Target, the NADPH-dependent FMN reductase-like domain-containing protein from Flavobacteriales: MKIIAFGASYSRDSINKEWARFVALQISKESSEVLDLNDFDLPVYTVEREKNGIPKAVGSFISKLNSADLLVISFAEYNGSYTAGFKNLFDWASVHTLKMFEGKKLILLSTAPGKRGGRTVLNAAIERFPRHGGEIIGTMTLPNFKENFDPGTGFKNDQIREIFESFMNEIKRVITKC
Starting binder design: MTEEERIEKLEKQMQSLIEMAMEVIGDIQAVLAAGGGSPEAKQQLRARLVELRSILNALEKAIERLQ

Backbone model:
């Protein structure tokens, strides 16, 4: 099983990248690859630019998705929605390969400094992503990132740890059925 | 930590878990209100059910610790 993970943000120090990395590594350290979206720099999508050719970075991103059986994605929330950079990547990806998630399992996550933990953008992704293929096998928010989590040591909040452990048990059952 | 302090902490944790569960229930209600008969709605409901179950399992563990 090959796992691709990323934070849906072009921020250099993305907490969503750290959260996605953590979840992926808890499933498998040896089968996980973590992407940095900064490796897929793109102009703003327009119909005119598409007519001039789809940028190579789009094909590179799709190639990474195609290599995976499981995608672990954590969404950064800006103004109640996706980050502008991720939305642009997603729009470009959709005109390249509409069913970009076909045949893949999806774990959709979010985190933020606040108590909602990116819940609004996560809900948007849960609604949208099945239309592009894929099977959502689990979703989780990580609220109050700094208070609840440290990338080096893990959970700082026992109740969040308990939710995560139960979540991972559910995920592992689905994965091992295949 | 005194027994009274331990119980108070557990009660606050359970209240927070209940609030989280209620938000997921609201999300389920929104999916149903928008028309729950599509394959996409089914996937949304399944994903949210997994999330709800995880929160409820944590709540059960907190209840066990009240003793």
């Amino acid at each position: 099983m090959k796992i691709i993970a990323f934070g849906a943000s072009y921020s250099r120090d993305s907490i969503n990248k750290e959260w996605a990395r953590f979840v992926a590594l808890q499933i498998s350290k040896e089968s996980s690859e973590v992407l940095d979206l900064n490796d897929f720099d793109l102009p703003v999508y327009t119909v005119e630019r598409e007519k001039n050719g789809i940028p190579k970075a789009v094909g590179s991103f799709i190639s990474k998705l195609n290599s995976a059986d499981l995608l672990v994605i954590s969404f950064a929330e800006y103004n109640g929605s996706y980050t502008a950079g991720f939305k642009n990547l997603f729009d470009w990806a959709s005109v390249h390969t509409l069913k970009m998630f076909e045949g893949k399992k999806l774990i959709l996550l979010s985190t933020a400094p606040g108590k909602r933990g990116g819940r609004t953008v996560l809900n948007a992704a849960i609604e949208r992503f099945p239309r592009h293929g894929g099977e959502i096998i689990g979703t989780m928010t990580l609220p109050n990132f700094k208070e609840n989590f440290d990338p080096g040591t893990g959970f700082k909040n026992d109740q969040i740890r308990e939710i995560f452990e139960s979540f991972m048990n559910e995920i592992k059952r689905v994965i091992t059925k295949c | 930590m005194t027994e009274e302090e331990r119980i108070e902490k557990l009660e606050k944790q359970m209240q927070s878990l209940i609030e989280m569960a209620m938000e997921v229930i609201g999300d389920i209600q929104a999916v149903l209100a928008a028309g729950g008969g599509s394959p996409e709605a089914k996937q949304q409901l399944r994903a949210r059910l997994v999330e709800l179950r995880s929160i409820l399992n944590a709540l059960e563990k907190a209840i066990e610790r009240l003793q």

The structures and the judgements of binding described here are all computed predictions of interface quality, and no experiment has tested any of them.

The first variant carried a single mutation, A58R, in the binder's second helix, and was expected to reduce affinity. In the starting design, A58 was a small residue packed against the target's E162 and I163. The arginine had no confidently modelled position, so its new contacts cannot be read. A likely reason is size: a long, charged side chain had to fit where a methyl group had sat close to the target. The starting design remained the one to build on.

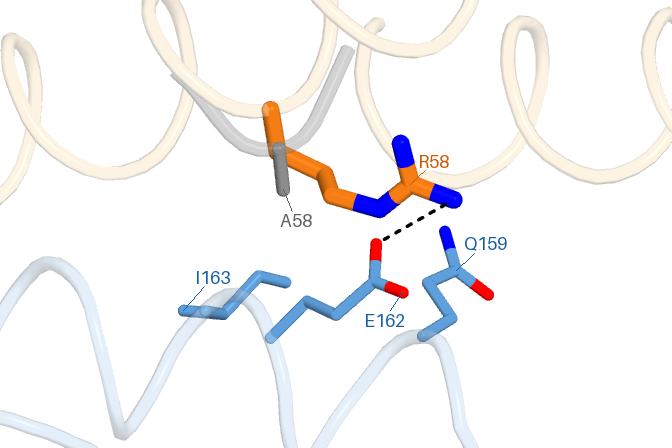
Close-up of A58R with target residues Q159, E162 and I163, showing the old side chain in gray, the new one in orange and the target in blue. In every panel, a dashed line is a polar contact in that particular model; the description keeps to bonds found in a majority of the models.

Next came Q13Y + M20W + Q43N, two mutations in helix 1 and one in helix 2. Together they were expected to reduce affinity. Before the change, the binder's Q13 made a backbone hydrogen bond to the target's Q159 and packed against it, M20 packed on I163, and Q43 packed on P130 while its side chain hydrogen-bonded to the backbone of G134 and I136. None of the three replacements was placed with confidence. Asparagine is shorter than glutamine, so N43 may not have reached those backbone groups, but the variant cannot show which mutation did the harm. It was not carried forward.

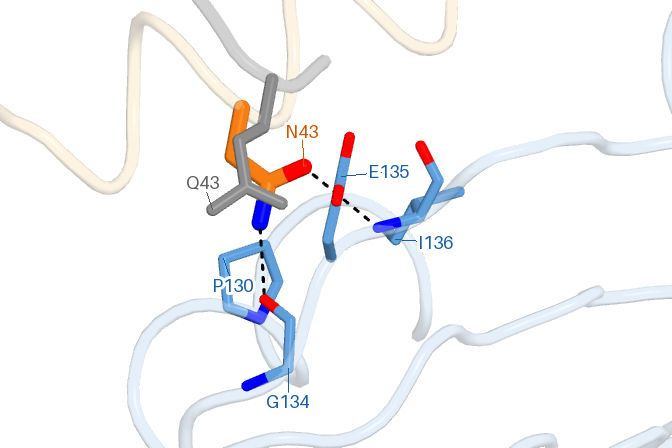
Close-up of Q43N with target residues P130, G134, E135 and I136.

S16Q, in helix 1, was tested alone and left predicted affinity about the same. S16 had hydrogen-bonded to the target's Q159. The longer Q16 gave that up and made only slight contact with N157. Meanwhile the binder's Q13 gained a hydrogen bond to Q159 and S54 came into contact with I163, which may have offset the loss. With no clear gain, S16 was kept.

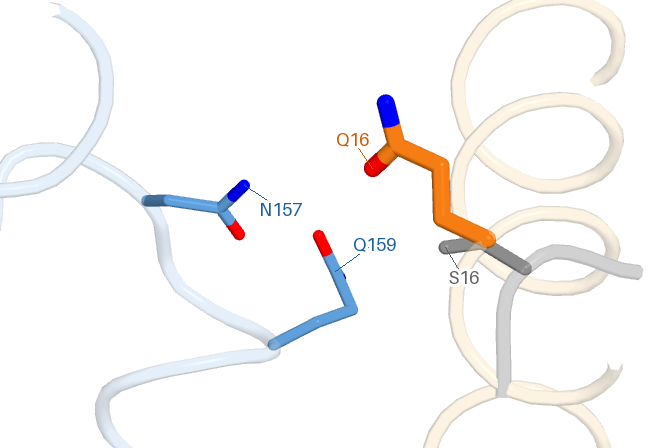
Close-up of S16Q with target residues N157 and Q159.

The variant S54M changed a helix 2 position facing the target's S166 and F167, and it was expected to reduce affinity. S54 had packed on both residues, and its side chain had hydrogen-bonded to the backbone of F167. Methionine cannot make that bond, and it is much bulkier. Either property could be behind the result, but M54 had no confidently modelled position, so the contacts do not settle it. The best design so far still had S54.

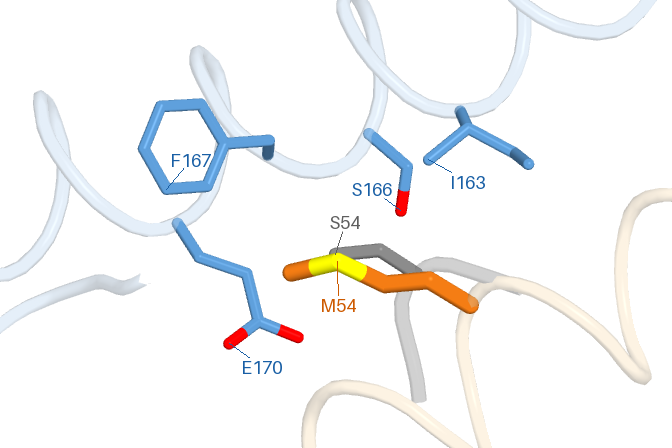
Close-up of S54M with target residues I163, S166, F167 and E170.

S16G + N57R + R65M, one mutation in helix 1 and two in helix 2, came out with predicted affinity about unchanged. On paper the variant lost a good deal: S16's hydrogen bond to the target's Q159, N57's hydrogen bond to S166 and R65's salt bridge with E162. R57 only grazed S166, while G16 and M65 made no lasting contact. The unchanged S54 also lost its contacts with F167. The contacts do not explain why so many losses cost so little, though they suggest that these polar interactions contributed modestly. None of the three mutations was adopted.

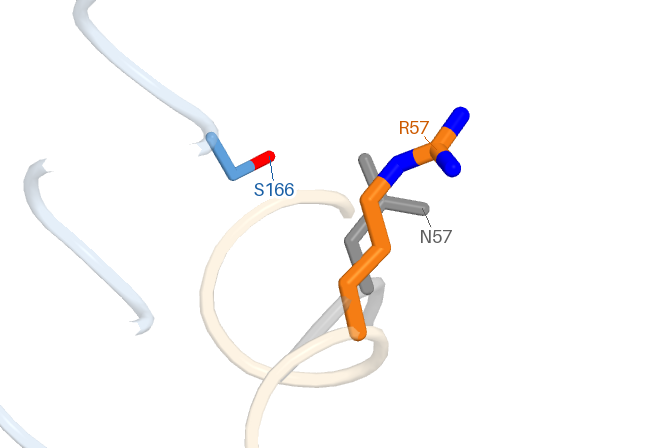
Close-up of N57R with target residue S166.

R48Y, a single mutation in the middle of helix 2, was expected to enhance affinity by a large margin. R48 had hydrogen-bonded to the target's N123 and packed on I126, but it also sat close to R119, another positive charge. Y48 kept the hydrogen bond to N123 and packed on both N123 and I126. Elsewhere, the binder's E40 now packed on R131 and E51 on T139. Removing the repulsion between like charges while keeping the polar contact is the likeliest reason. This variant became the best design so far, and Y48 was carried forward.

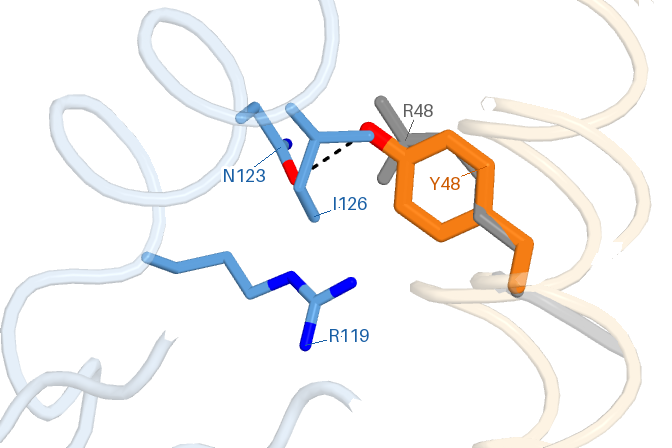
Close-up of R48Y with target residues R119, N123 and I126.

On that background, D27F replaced an acidic residue in helix 1 and was expected to enhance affinity further. D27 had formed a salt bridge with the target's R119 and a hydrogen bond to N123. F27 gave up both and packed against the same two residues. The result suggests that a broad aromatic surface served better here than a charge pair. The binder's Q13 regained its backbone hydrogen bond to Q159, while I55 lost its packing on I163. F27 joined Y48 in the best design so far.

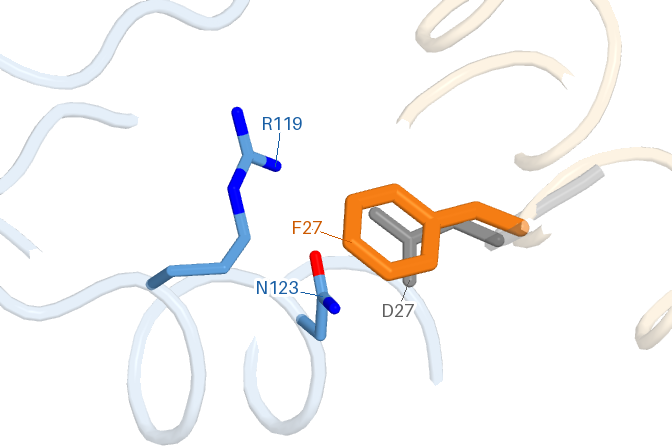
Close-up of D27F with target residues R119 and N123.

E40L + S54L put two leucines into helix 2, and the pair was expected to reduce affinity severely. L40 still packed on the target's P130 and R131, as E40 had. L54 packed on S166 and F167 but lost the side-chain hydrogen bond to the backbone of F167. Around them, Q43 lost its hydrogen bond to the backbone of G134, V50 its packing on E170 and A58 its packing on E162. The bulk of leucine may have disturbed the helix's fit, though the two mutations were not separated. Neither was kept.

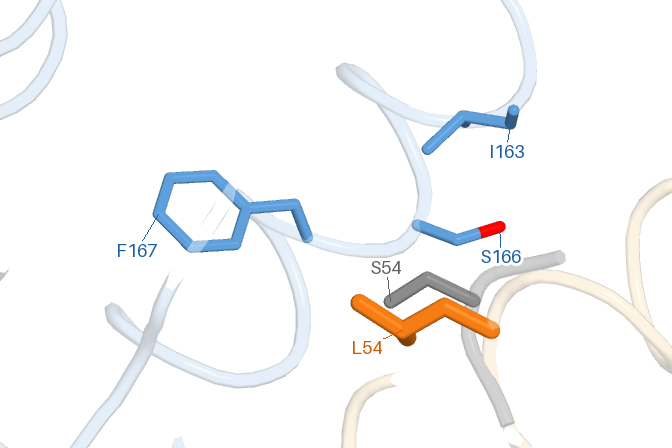
Close-up of S54L with target residues I163, S166 and F167.

The triple variant E40Y + E51K + S54T, all in helix 2, was likewise expected to reduce affinity severely. E40 had packed on the target's P130 and R131. E51 had made a salt bridge with R119 and a hydrogen bond to T139, and S54 had bonded to the backbone of F167. None of the new side chains had a confident position. E51K probably hurt, since it set a positive charge where a negative one had paired with R119, but the other two mutations may have contributed. The best design so far was unchanged.

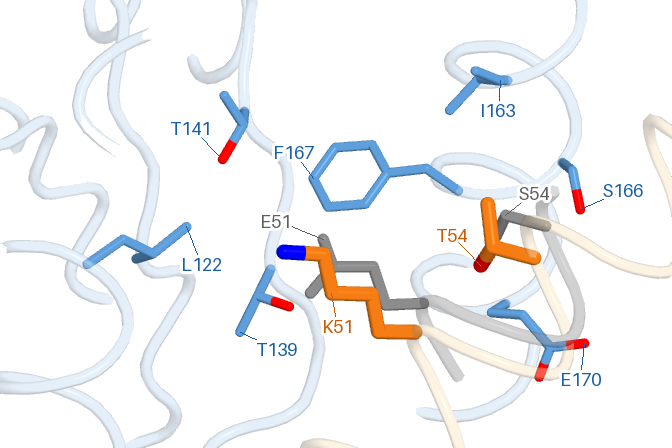
Close-up of S54T and E51K with target residues L122, T139, T141, I163, S166, F167 and E170.

L17T + S54V + R65K, one mutation in helix 1 and two in helix 2, was expected to enhance affinity. L17 had packed on the target's Q159 and I163, while T17 hydrogen-bonded to Q159. V54 packed on I163, S166 and F167 and made a backbone hydrogen bond to S166, in place of serine's bond to the backbone of F167. K65 kept the salt bridge with E162, and N57 lost its hydrogen bond to S166. Valine's compact greasy surface may suit this patch, but the gain belongs to the three mutations together. All three were carried forward.

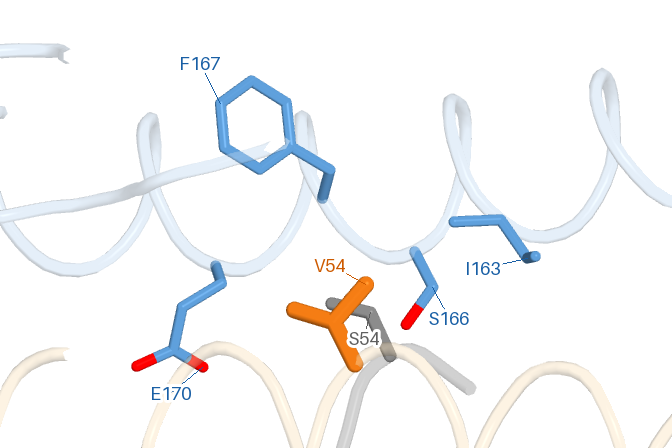
Close-up of S54V with target residues I163, S166, F167 and E170.

T17L + F27D + N57D returned two helix 1 positions to their starting residues and added an acid in helix 2. The combination was expected to reduce affinity. D27 recovered its salt bridge with the target's R119 and its hydrogen bond to N123, L17 packed on I163, and D57 bonded to S166, as did K61. Against that, V54 lost its backbone hydrogen bond to S166 and A58 its packing on E162. More polar contacts did not mean a better prediction, in keeping with the earlier preference for F27, though the mutations were not separated. The best design so far kept T17, F27 and N57.

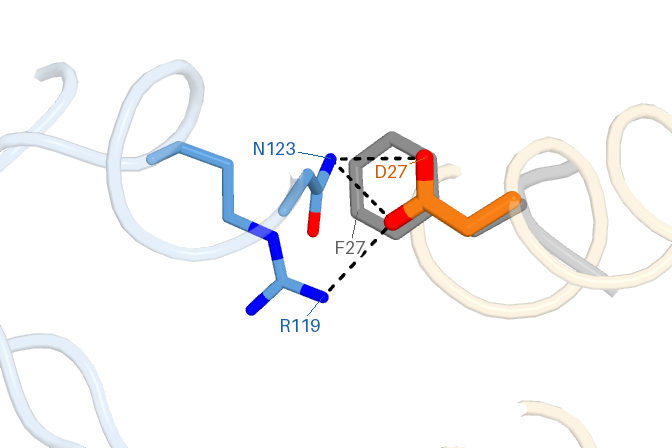
Close-up of F27D with target residues R119 and N123.

R53Y, alone in helix 2, was expected to reduce affinity severely. R53 had formed a salt bridge with the target's E170. Tyrosine carries no positive charge to replace it, which probably accounts for much of the loss, although Y53 itself had no confident position. R53 stayed.

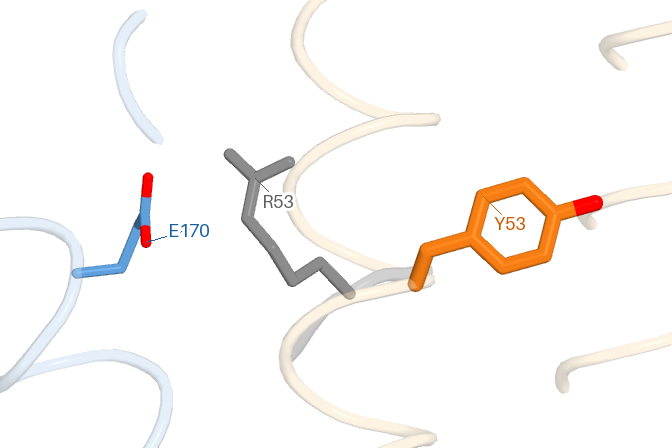
Close-up of R53Y, with the variant laid onto the earlier design's pose, and target residue E170.

A62L, near the end of helix 2, was expected to enhance affinity. A62 had made no lasting contact with the target, and L62 made slight contact with Q159 and E162. The added greasy surface may have helped, but contacts this light explain the gain only in part. L62 was carried forward.

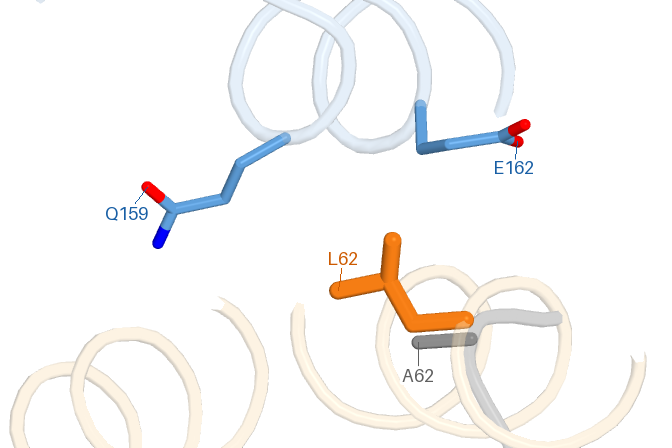
Close-up of A62L with target residues Q159 and E162.

Y48F + V54L + L62F changed three helix 2 positions and was expected to reduce affinity severely. F48 still packed on the target's N123 but lost the hydrogen bond to it and the packing on I126. L54 lost V54's contacts with I163 and E170 and its backbone bond to S166. F62, by contrast, packed more fully, on D158, Q159 and E162. Losing tyrosine's hydroxyl is a plausible part of the cost, but the blame cannot be divided. Y48, V54 and L62 all remained.

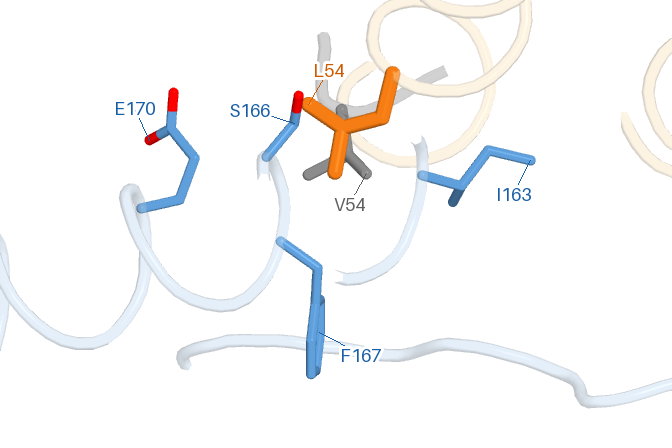
Close-up of V54L with target residues I163, S166, F167 and E170.

E23D + Q43E + R53M, one mutation in helix 1 and two in helix 2, was also expected to reduce affinity severely. E23 had paired with the target's R116, Q43 had bonded to the backbone of G134 and I136, and R53 had paired with E170. No replacement had a confident position. R53M removed the positive charge facing E170, as R53Y had, and so probably contributed; the shares of the other two are unknown. The best design so far stood.

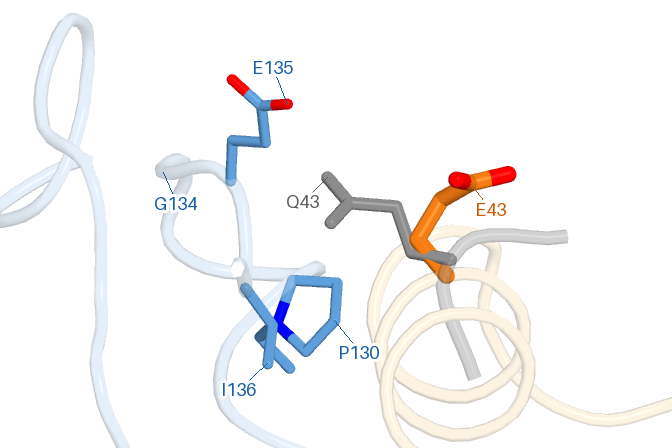
Close-up of Q43E, with the variant laid onto the earlier design's pose, and target residues P130, G134, E135 and I136.

M14S + I55L, one mutation in each helix, was expected to enhance affinity. Neither M14 nor S14 made lasting contact with the target. I55 had made none in the best design so far, whereas L55 packed on I163, and L62 now also reached D158. The regained greasy contact at I163 is the likelier source of the gain, though M14S was not tested apart from it. Both mutations were adopted.

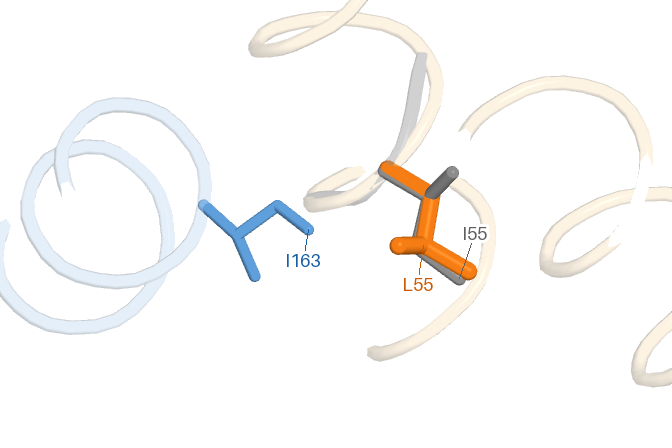
Close-up of I55L with target residue I163.

That variant is the overall best, with predicted affinity far above the starting design's. It differs by M14S, L17T, D27F, R48Y, S54V, I55L, A62L and R65K.

Final binder design: MTEEERIEKLEKQSQSTIEMAMEVIGFIQAVLAAGGGSPEAKQQLRAYLVELRVLLNALEKLIEKLQ

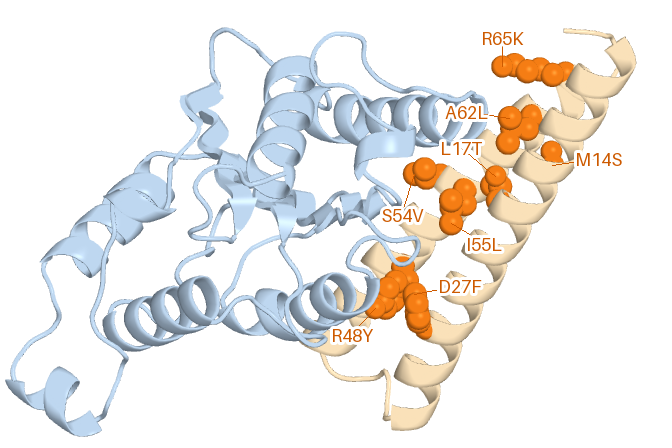
The whole final complex, with the target in pale blue, the binder in pale orange and the side chains that differ from the start shown as orange spheres.

The predictions favor a binder whose second helix carries most of the interface and whose first helix supports it. The clearest lessons come from mutations tested alone. Position 48 favors tyrosine, which can both pack and hydrogen-bond beside the target's N123 and I126, over an arginine near R119. Position 27 favors phenylalanine over aspartate against R119 and N123. Position 53 needs arginine opposite E170. Position 58 should stay small, and position 62 gains from leucine.

Other lessons are less certain because mutations came together. Position 54 seems to want valine: methionine did poorly alone, and leucine and threonine appeared only in variants that fared badly. Leucine at 55 and threonine at 17 arrived in improved combinations. Glutamate at 23 and 51 and glutamine at 43 are best kept, since every variant that replaced them was predicted to be weaker. Positions 16 and 65 look more forgiving. The main things to avoid are positive charge near R119, loss of the positive charge facing E170, and bulk where helix 2 sits close to the target.